# Mutating a minibinder against a DUF4377 domain-containing protein

The starting design was a 73-residue minibinder modelled against a DUF4377 domain-containing protein from Dokdonia sinensis. All structures and effects described here were computed, and none was measured.

Target sequence: MSFKIKYLLSSLMLIWCFSCVPDLTCKDFKTGEFYIPSLEPNVEQYIVYRELGSQTEWKNKANNGNAIYENISWIDECSYNLTFDTTRMKLNETQQIINNAGGIVVENKSINGNCMLYVARMTVKDNKDIIQEGTICKKK

Starting design: EEDKRELIELVLRALQFDADGDFRRYAPILVQFAEYVIEEIIKSGDASSSSESRLVNRLLKAIEKVKKELKSN

The predicted pose of the binder on its target:
Amino acid sequence: MSFKIKYLLSSLMLIWCFSCVPDLTCKDFKTGEFYIPSLEPNVEQYIVYRELGSQTEWKNKANNGNAIYENISWIDECSYNLTFDTTRMKLNETQQIINNAGGIVVENKSINGNCMLYVARMTVKDNKDIIQEGTICKKK
Amino acid sequence: EEDKRELIELVLRALQFDADGDFRRYAPILVQFAEYVIEEIIKSGDASSSSESRLVNRLLKAIEKVKKELKSN
């Protein structure tokens, strides 16, 4: 058994350990840079810069001049409410509907690696919820 | 009553608006909301008036069009 074989085995073990990165947690999603991946044809990627009380979104590329400004209100460690910031943008009809309903509640469903699978919920009268699932991933 | 009409017209405009390319992102939520609005009109009994019946029919047609467009992917 030569030293070269020992180094090859050690290198393989290091590569294995390097590939085992633990999943993020809800705390990791409170601030930073994120992206919403394009998982379907004709749905474009969104880039998200998030702070504790607000976030900014752009379609495809940050700072491209078509920013979406949102307020964030944290409900618990893993859930938050989003509303569009009317002091910084004009709302289109869809955004008006969302804000008039009180915004979108985003709840963690699961986290795999750097990506959170979430449920987005808009609550309407009579305890009826309108839901849509999505994925948001942290950049780093 | 007037608030209901304003809501229906807002939803109709939202379902027809396709500028800026964000329509597909929100279309599933918008369709569900429009269906909720129709259910509320039917429950209240207001759909018996001819003016509200016409607005409901416009909503149904707009919803059908959006669902067709989503399937064309």

The binder met the target with two helices and the loop between them. From helix 1, Leu10, Arg13 and Ala14 lay against a target helix at Glu93, with Leu10 also reaching Gln96 and Ile97. In the loop, Asp22 and Arg25 engaged the target's Tyr46, while Tyr26 rested on its Thr94 and Ile98. From helix 2, Ile29, Gln32, Phe33 and Tyr36 covered target strands bearing Met122, Val124 and Ile130.

Each mutant was made from, and compared with, the best design so far, called the template. Mutations always refer to the binder.

## Asn73→Leu

For predicted binding, Asn73→Leu was inconsequential, and the template stayed. The binder's C-terminal asparagine had only grazed the target's Pro41, and leucine settled against the target's Glu40 instead. A charged residue probably offered little reward for a hydrophobic side chain.

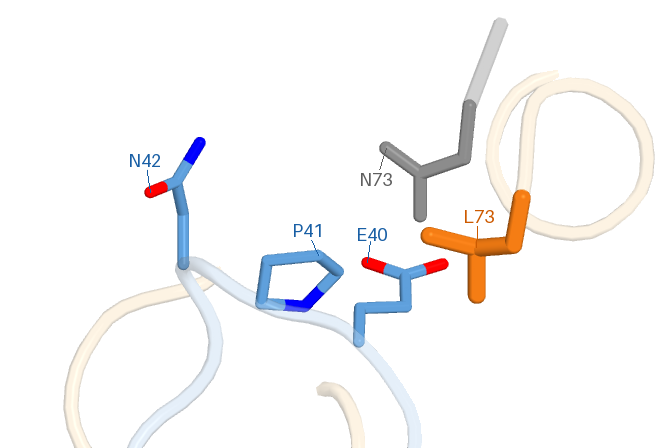
Asn73→Leu, with the old side chain gray, the new one orange, and target residues Glu40, Pro41 and Asn42 blue. Only one of the repeated predictions is pictured each time, with dashes for its possible hydrogen bonds; the description keeps to bonds found in a majority of the models.

## Phe23→Asp

With Phe23→Asp in place, modelled binding was stronger, and this mutant became the template. The loop phenylalanine had made no lasting target contact, whereas aspartate hydrogen-bonded to the target's Tyr46, a role that binder Asp22 gave up. Binder Tyr26 also gained packing against the target's Phe84. A carboxylate is a good acceptor for a tyrosine hydroxyl, but since one such bond replaced another, the benefit may have come from a better-seated loop.

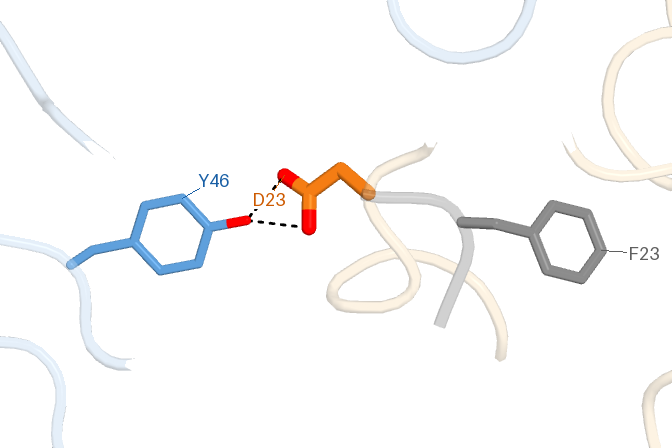
Phe23→Asp beside the target's Tyr46.

## Glu40→Met

By the model's reckoning, the Glu40→Met mutant bound about as well as the template, which was retained. The binder's Glu40, in helix 2, had no persistent partner in this template, and methionine merely brushed the target's Asp126. Binder Tyr26 lost its packing on the target's Thr94 without evident cost.

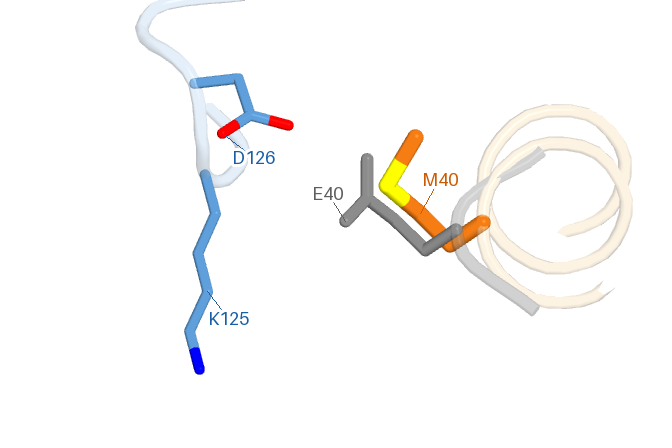
Glu40→Met with the target's Lys125 and Asp126.

## Glu40→Asp

Glu40→Asp left predicted binding as it was, and was not adopted. Neither the longer nor the shorter acid held a target contact. Together with the methionine result, this suggested a tolerant position at the edge of the interface.

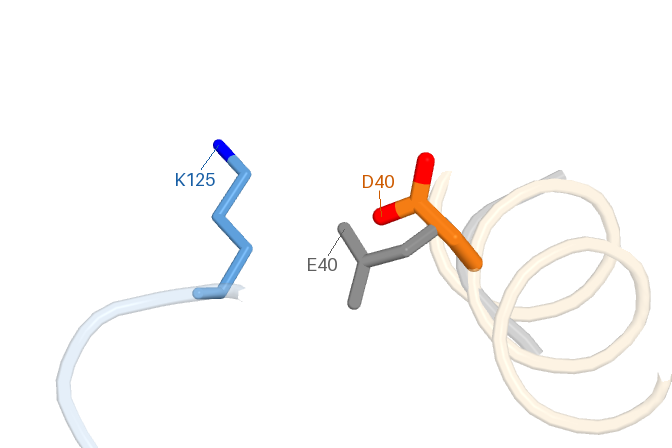
Glu40→Asp with the target's Lys125.

## Arg25→Asn

Given Arg25→Asn, the model expected greatly diminished binding, so arginine stayed. This loop residue had packed against the target's Tyr46, formed a salt bridge with its Glu57 and made a backbone hydrogen bond with its Gln132. Asparagine, short and uncharged, kept only the packing. Binder Tyr26 found new hydrogen bonds to the target's Glu57 and Glu70 and leaned on its Ile104, but these evidently could not replace the reach and charge of arginine.

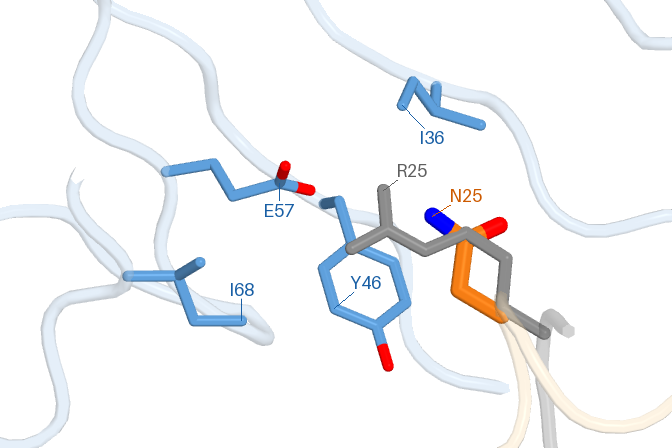
Arg25→Asn among the target's Ile36, Tyr46, Glu57 and Ile68.

## Phe33→Lys and Glu40→Ala

The model indicated that Phe33→Lys with Glu40→Ala weakened the interface severely, and the pair was discarded. In helix 2, Phe33 had sat among the target's Ile97, Met122, Val124 and Ile130. Lysine lost Val124 and brought a charge into this hydrophobic patch. Alanine, like the glutamate before it, made no regular contact. Because position 40 had tolerated other changes, lysine was the likelier cause, although it was not tested alone.

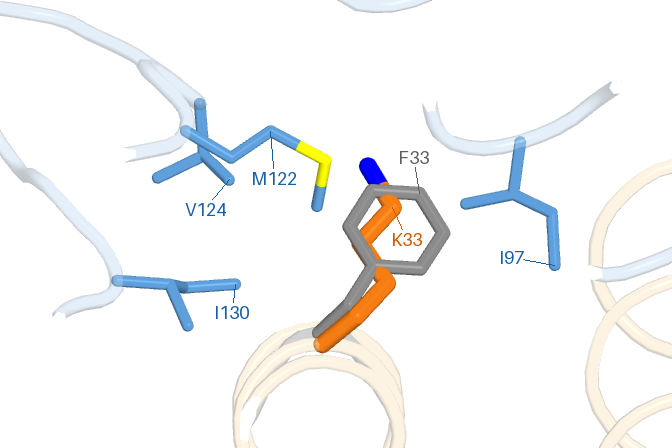
Phe33→Lys among the target's Ile97, Met122, Val124 and Ile130.

## Val11→Ile

Val11→Ile was computed to be neutral for binding and was not kept. Both side chains only skimmed the target's Ile97 from helix 1, so the extra methylene group apparently found no surface to cover.

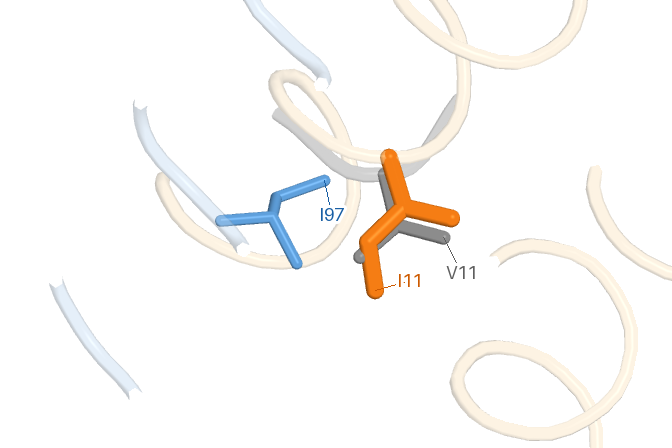
Val11→Ile near the target's Ile97.

## Ser49→Asp and Asn73→Leu

With Ser49→Asp and Asn73→Leu in place, predicted binding was about the same, and the template stood. Loop position 49 did not engage the target as either serine or aspartate. At the C-terminus, where asparagine now had no stable contact, leucine made only glancing ones with the target's Leu39 and Pro41.

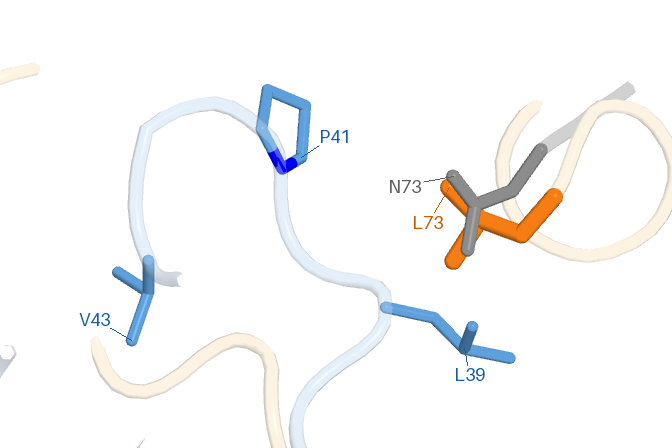
Asn73→Leu with the target's Leu39, Pro41 and Val43.

## Phe17→Arg and Asn73→Leu

The model judged the mutant carrying Phe17→Arg and Asn73→Leu a stronger binder, and both mutations entered the template. Phe17, in helix 1, had lacked a consistent contact. Arginine packed against the target's Asn92 and formed a salt bridge with its Glu93, already a partner of binder Arg13. Binder Tyr26 left the target's Thr94, and Leu73 scarcely reached the target's Pro41. Since Asn73→Leu had made no difference in earlier mutants, the new charge pair was the probable source of the gain.

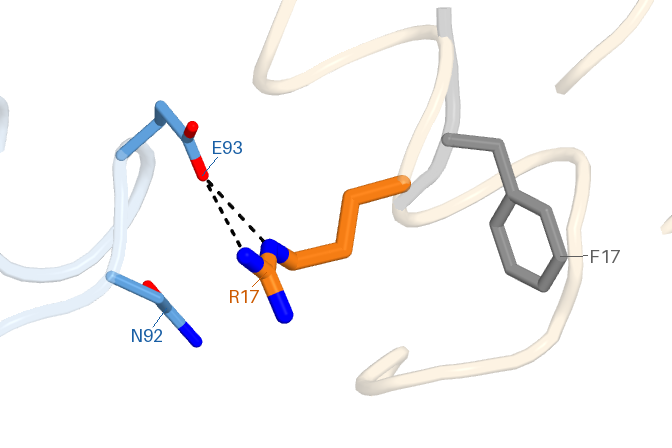
Phe17→Arg with the target's Asn92 and Glu93.

## Tyr26→Lys and Tyr36→Leu

Together, Tyr26→Lys and Tyr36→Leu sharply weakened predicted binding and were rejected. In the template, the loop's Tyr26 lay against the target's Phe84 and Ile98, and Tyr36 of helix 2 against its Val124. The model could not place the mutant reliably, so its contacts were unknown. Removing aromatic rings from these nonpolar surfaces was a plausible cause, but the two effects could not be separated.

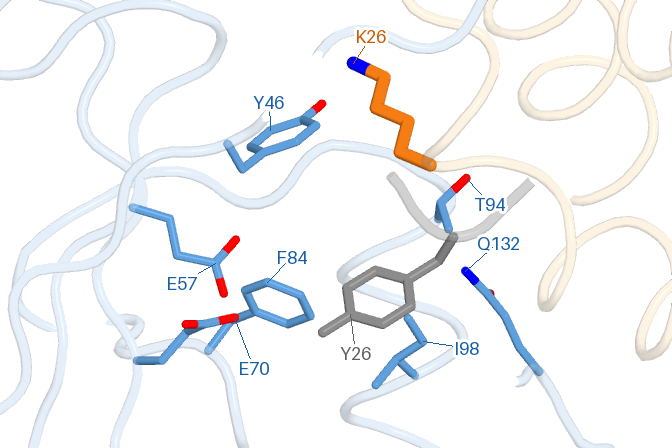
Tyr26→Lys, laid onto the template's pose, with target residues including Phe84, Thr94 and Ile98.

## Pro28→Ser

Given Pro28→Ser, the model expected essentially unaltered binding, and proline remained. Early in helix 2, proline had packed against the target's Gln132. Serine preserved that contact, and both it and binder Ile29 gained backbone hydrogen bonds with Gln132. Replacing proline frees a backbone amide, yet the added bonding brought no clear advantage.

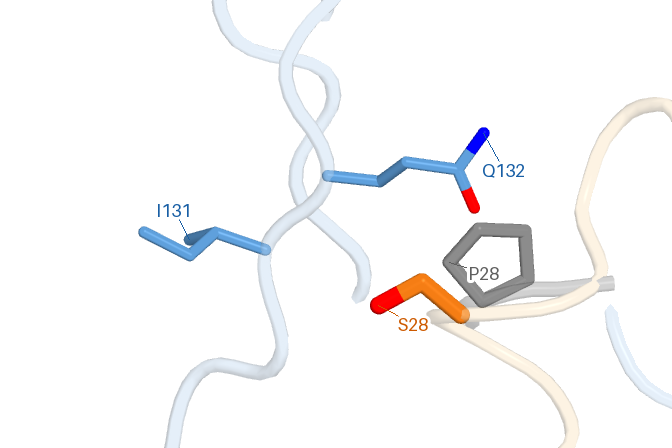
Pro28→Ser beside the target's Ile131 and Gln132.

## Arg25→Leu and Leu30→Glu

According to the model, Arg25→Leu with Leu30→Glu badly weakened the interface, and neither was carried forward. No dependable bound arrangement emerged. Leucine could not reproduce the loop arginine's salt bridge to the target's Glu57, so the result agreed with that of Arg25→Asn. However, Leu30 of helix 2 had lightly touched the target's Thr94 and Ile97, and a charge there may also have contributed.

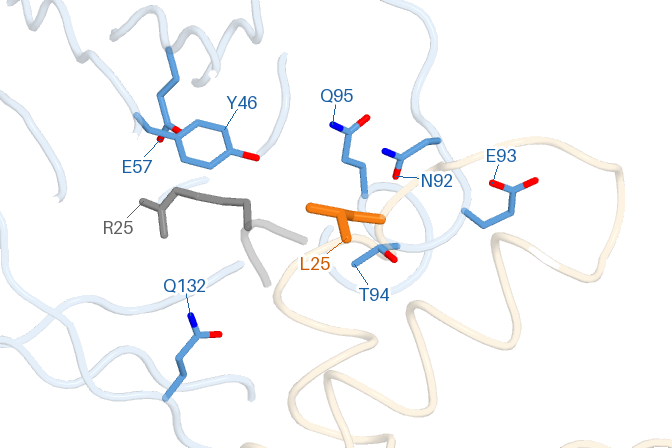
Arg25→Leu, laid onto the template's pose, with target residues including Tyr46, Glu57 and Gln132.

## Pro28→Lys

For modelled binding, Pro28→Lys was of little consequence, and the template was unchanged. Like serine, lysine kept the packing on the target's Gln132 and allowed backbone hydrogen bonds to it from binder positions 28 and 29. It also formed a salt bridge with the target's Glu40, while the binder's own Glu40 no longer sat close to the target's like-charged Asp126. These favorable-looking contacts did not account for the flat result.

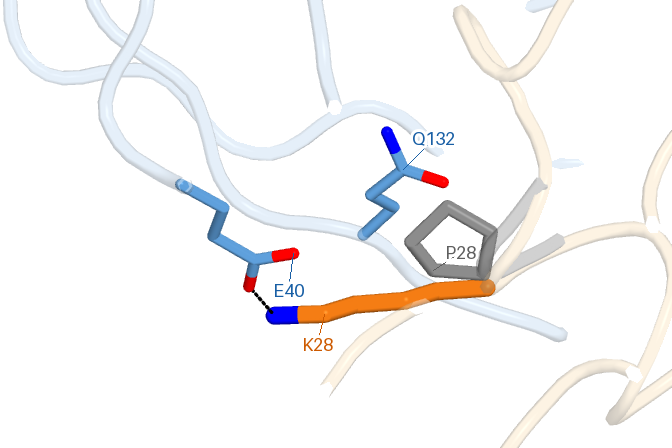
Pro28→Lys with the target's Glu40 and Gln132.

## Val11→Thr and Tyr36→Trp

With Val11→Thr and Tyr36→Trp in place, expected binding roughly matched that of the template, which stayed. Threonine, like valine, hardly met the target's Ile97. Tryptophan kept the tyrosine's packing on the target's Val124 and extended it to Lys125, while binder Asp23 lost its hydrogen bond to the target's Tyr46. Position 36 seemed to have room for a larger ring, though a small gain and a small loss could have cancelled.

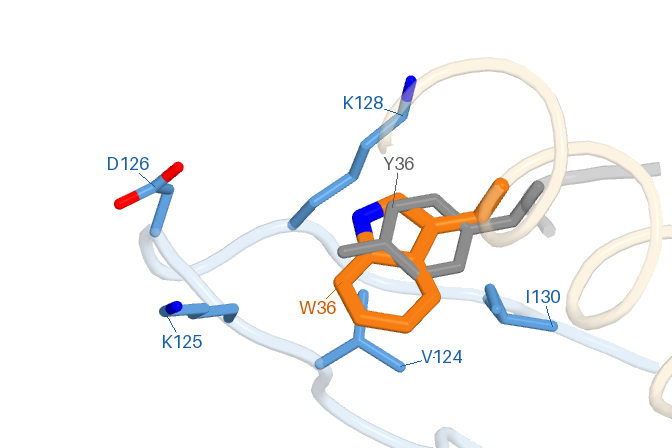
Tyr36→Trp with the target's Val124, Lys125, Asp126, Lys128 and Ile130.

## Asp18→Asn and Asp22→Ser

The model rated the mutant with Asp18→Asn and Asp22→Ser about as good a binder as the template, and it was set aside. Position 18, in helix 1, stayed at the fringe of the target's Thr94. Loop position 22 traded a faint contact with the target's Lys59 for one with the target's Glu40. Elsewhere, binder Glu40 exchanged its proximity to the target's Asp126 for a salt bridge with Lys125, and binder Arg17 stopped packing on the target's Asn92. Neither aspartate appeared essential.

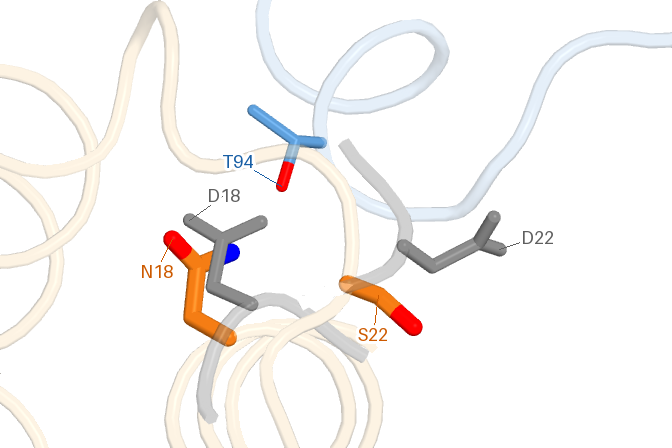
Asp22→Ser and Asp18→Asn, shown with the target's Thr94.

## Arg24→Tyr

Arg24→Tyr left computed binding much as it was, and was not retained. The loop arginine had been only marginally in touch with the target's Tyr46. Tyrosine packed against the target's Glu40 and made a backbone hydrogen bond with it, and binder Leu73 settled on the target's Leu39. Once again, added contacts with this part of the target yielded nothing appreciable.

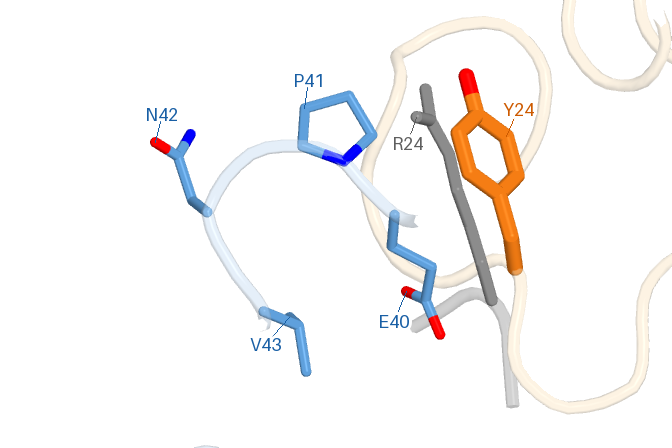
Arg24→Tyr with the target's Glu40, Pro41, Asn42 and Val43.

## Ala27→Val and Glu39→Lys

Given Ala27→Val and Glu39→Lys, the model expected diminished binding, so the template was kept. Both positions lay in helix 2. Valine lost the alanine's slight contact with the target's Gln132, and the charge reversal at position 39 removed a salt bridge to the target's Lys128. Binder Asp18 and Tyr26 gained contacts with the target's Thr94, without making up the difference. The broken charge pair offered the simplest explanation, but an effect of valine, a poorer helix former than alanine, could not be excluded.

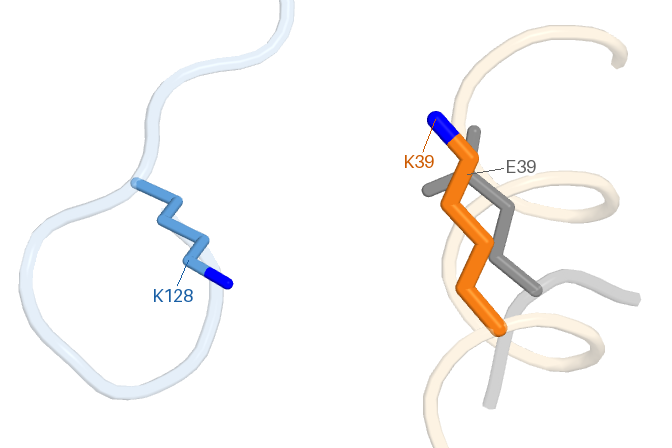
Glu39→Lys with the target's Lys128.

## Phe33→Leu

The model predicted that Phe33→Leu weakened the interface, and phenylalanine stayed. Leucine still reached the target's Val124 and Ile130 but lost Ile97 and Met122. Binder Tyr26 and Leu30 gained packing on the target's Thr94, and binder Tyr36 met the target's Lys128, whose salt bridge with binder Glu39 disappeared. Hydrophobicity alone seemed insufficient here: the broad ring probably spanned the target's helix and strands in a way that neither leucine nor lysine could.

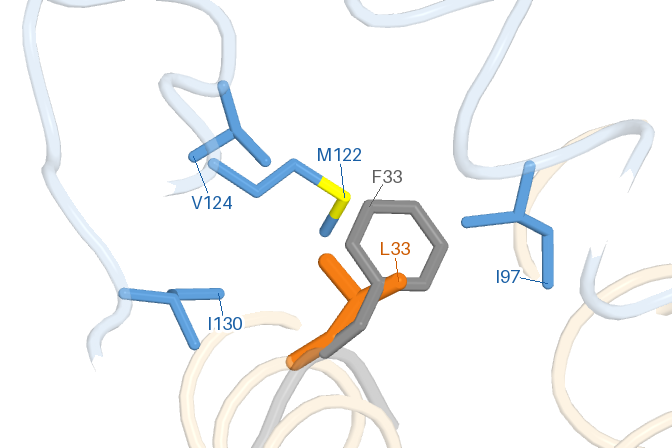
Phe33→Leu among the target's Ile97, Met122, Val124 and Ile130.

## The final design and what the target favored

The best design carried Phe17→Arg, Phe23→Asp and Asn73→Leu. It was predicted to bind better than the starting design, and its interface was modelled with confidence.

Final design: EEDKRELIELVLRALQRDADGDDRRYAPILVQFAEYVIEEIIKSGDASSSSESRLVNRLLKAIEKVKKELKSL

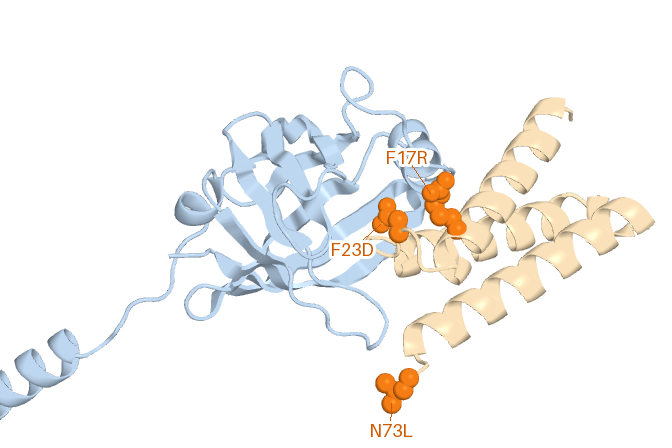
The final complex, with the target pale blue, the binder pale orange, and side chains that differ from the start as orange spheres.

The predictions favored a hydrophobic center, with phenylalanine at binder position 33 bridging the target's Ile97, Met122, Val124 and Ile130. Binder Leu10 and Ile29 packed on the same patch, although neither was varied. Aromatic residues at positions 26 and 36 appeared worth preserving, on the evidence of their joint replacement, and tryptophan was tolerated at 36.

Around this center, the predictions favored matched polar partners. Binder Arg25, facing the target's Glu57, had the clearest support. Both improvements included exchanging an unengaged phenylalanine for a charged residue: aspartate at 23, which in the final design hydrogen-bonded to the target's Tyr46 and Asn92, and arginine at 17, which joined Arg13 at the target's Glu93. An acid at binder position 39, opposite the target's Lys128, was more tentatively preferred.

The changes to avoid, by these predictions, were a short, neutral side chain at position 25, a smaller or charged one at 33, and probably a positive charge at 39. The substitutions tried at binder positions 11, 18, 22, 24, 28, 40, 49 and 73 offered no evident gain of their own, even when they added contacts.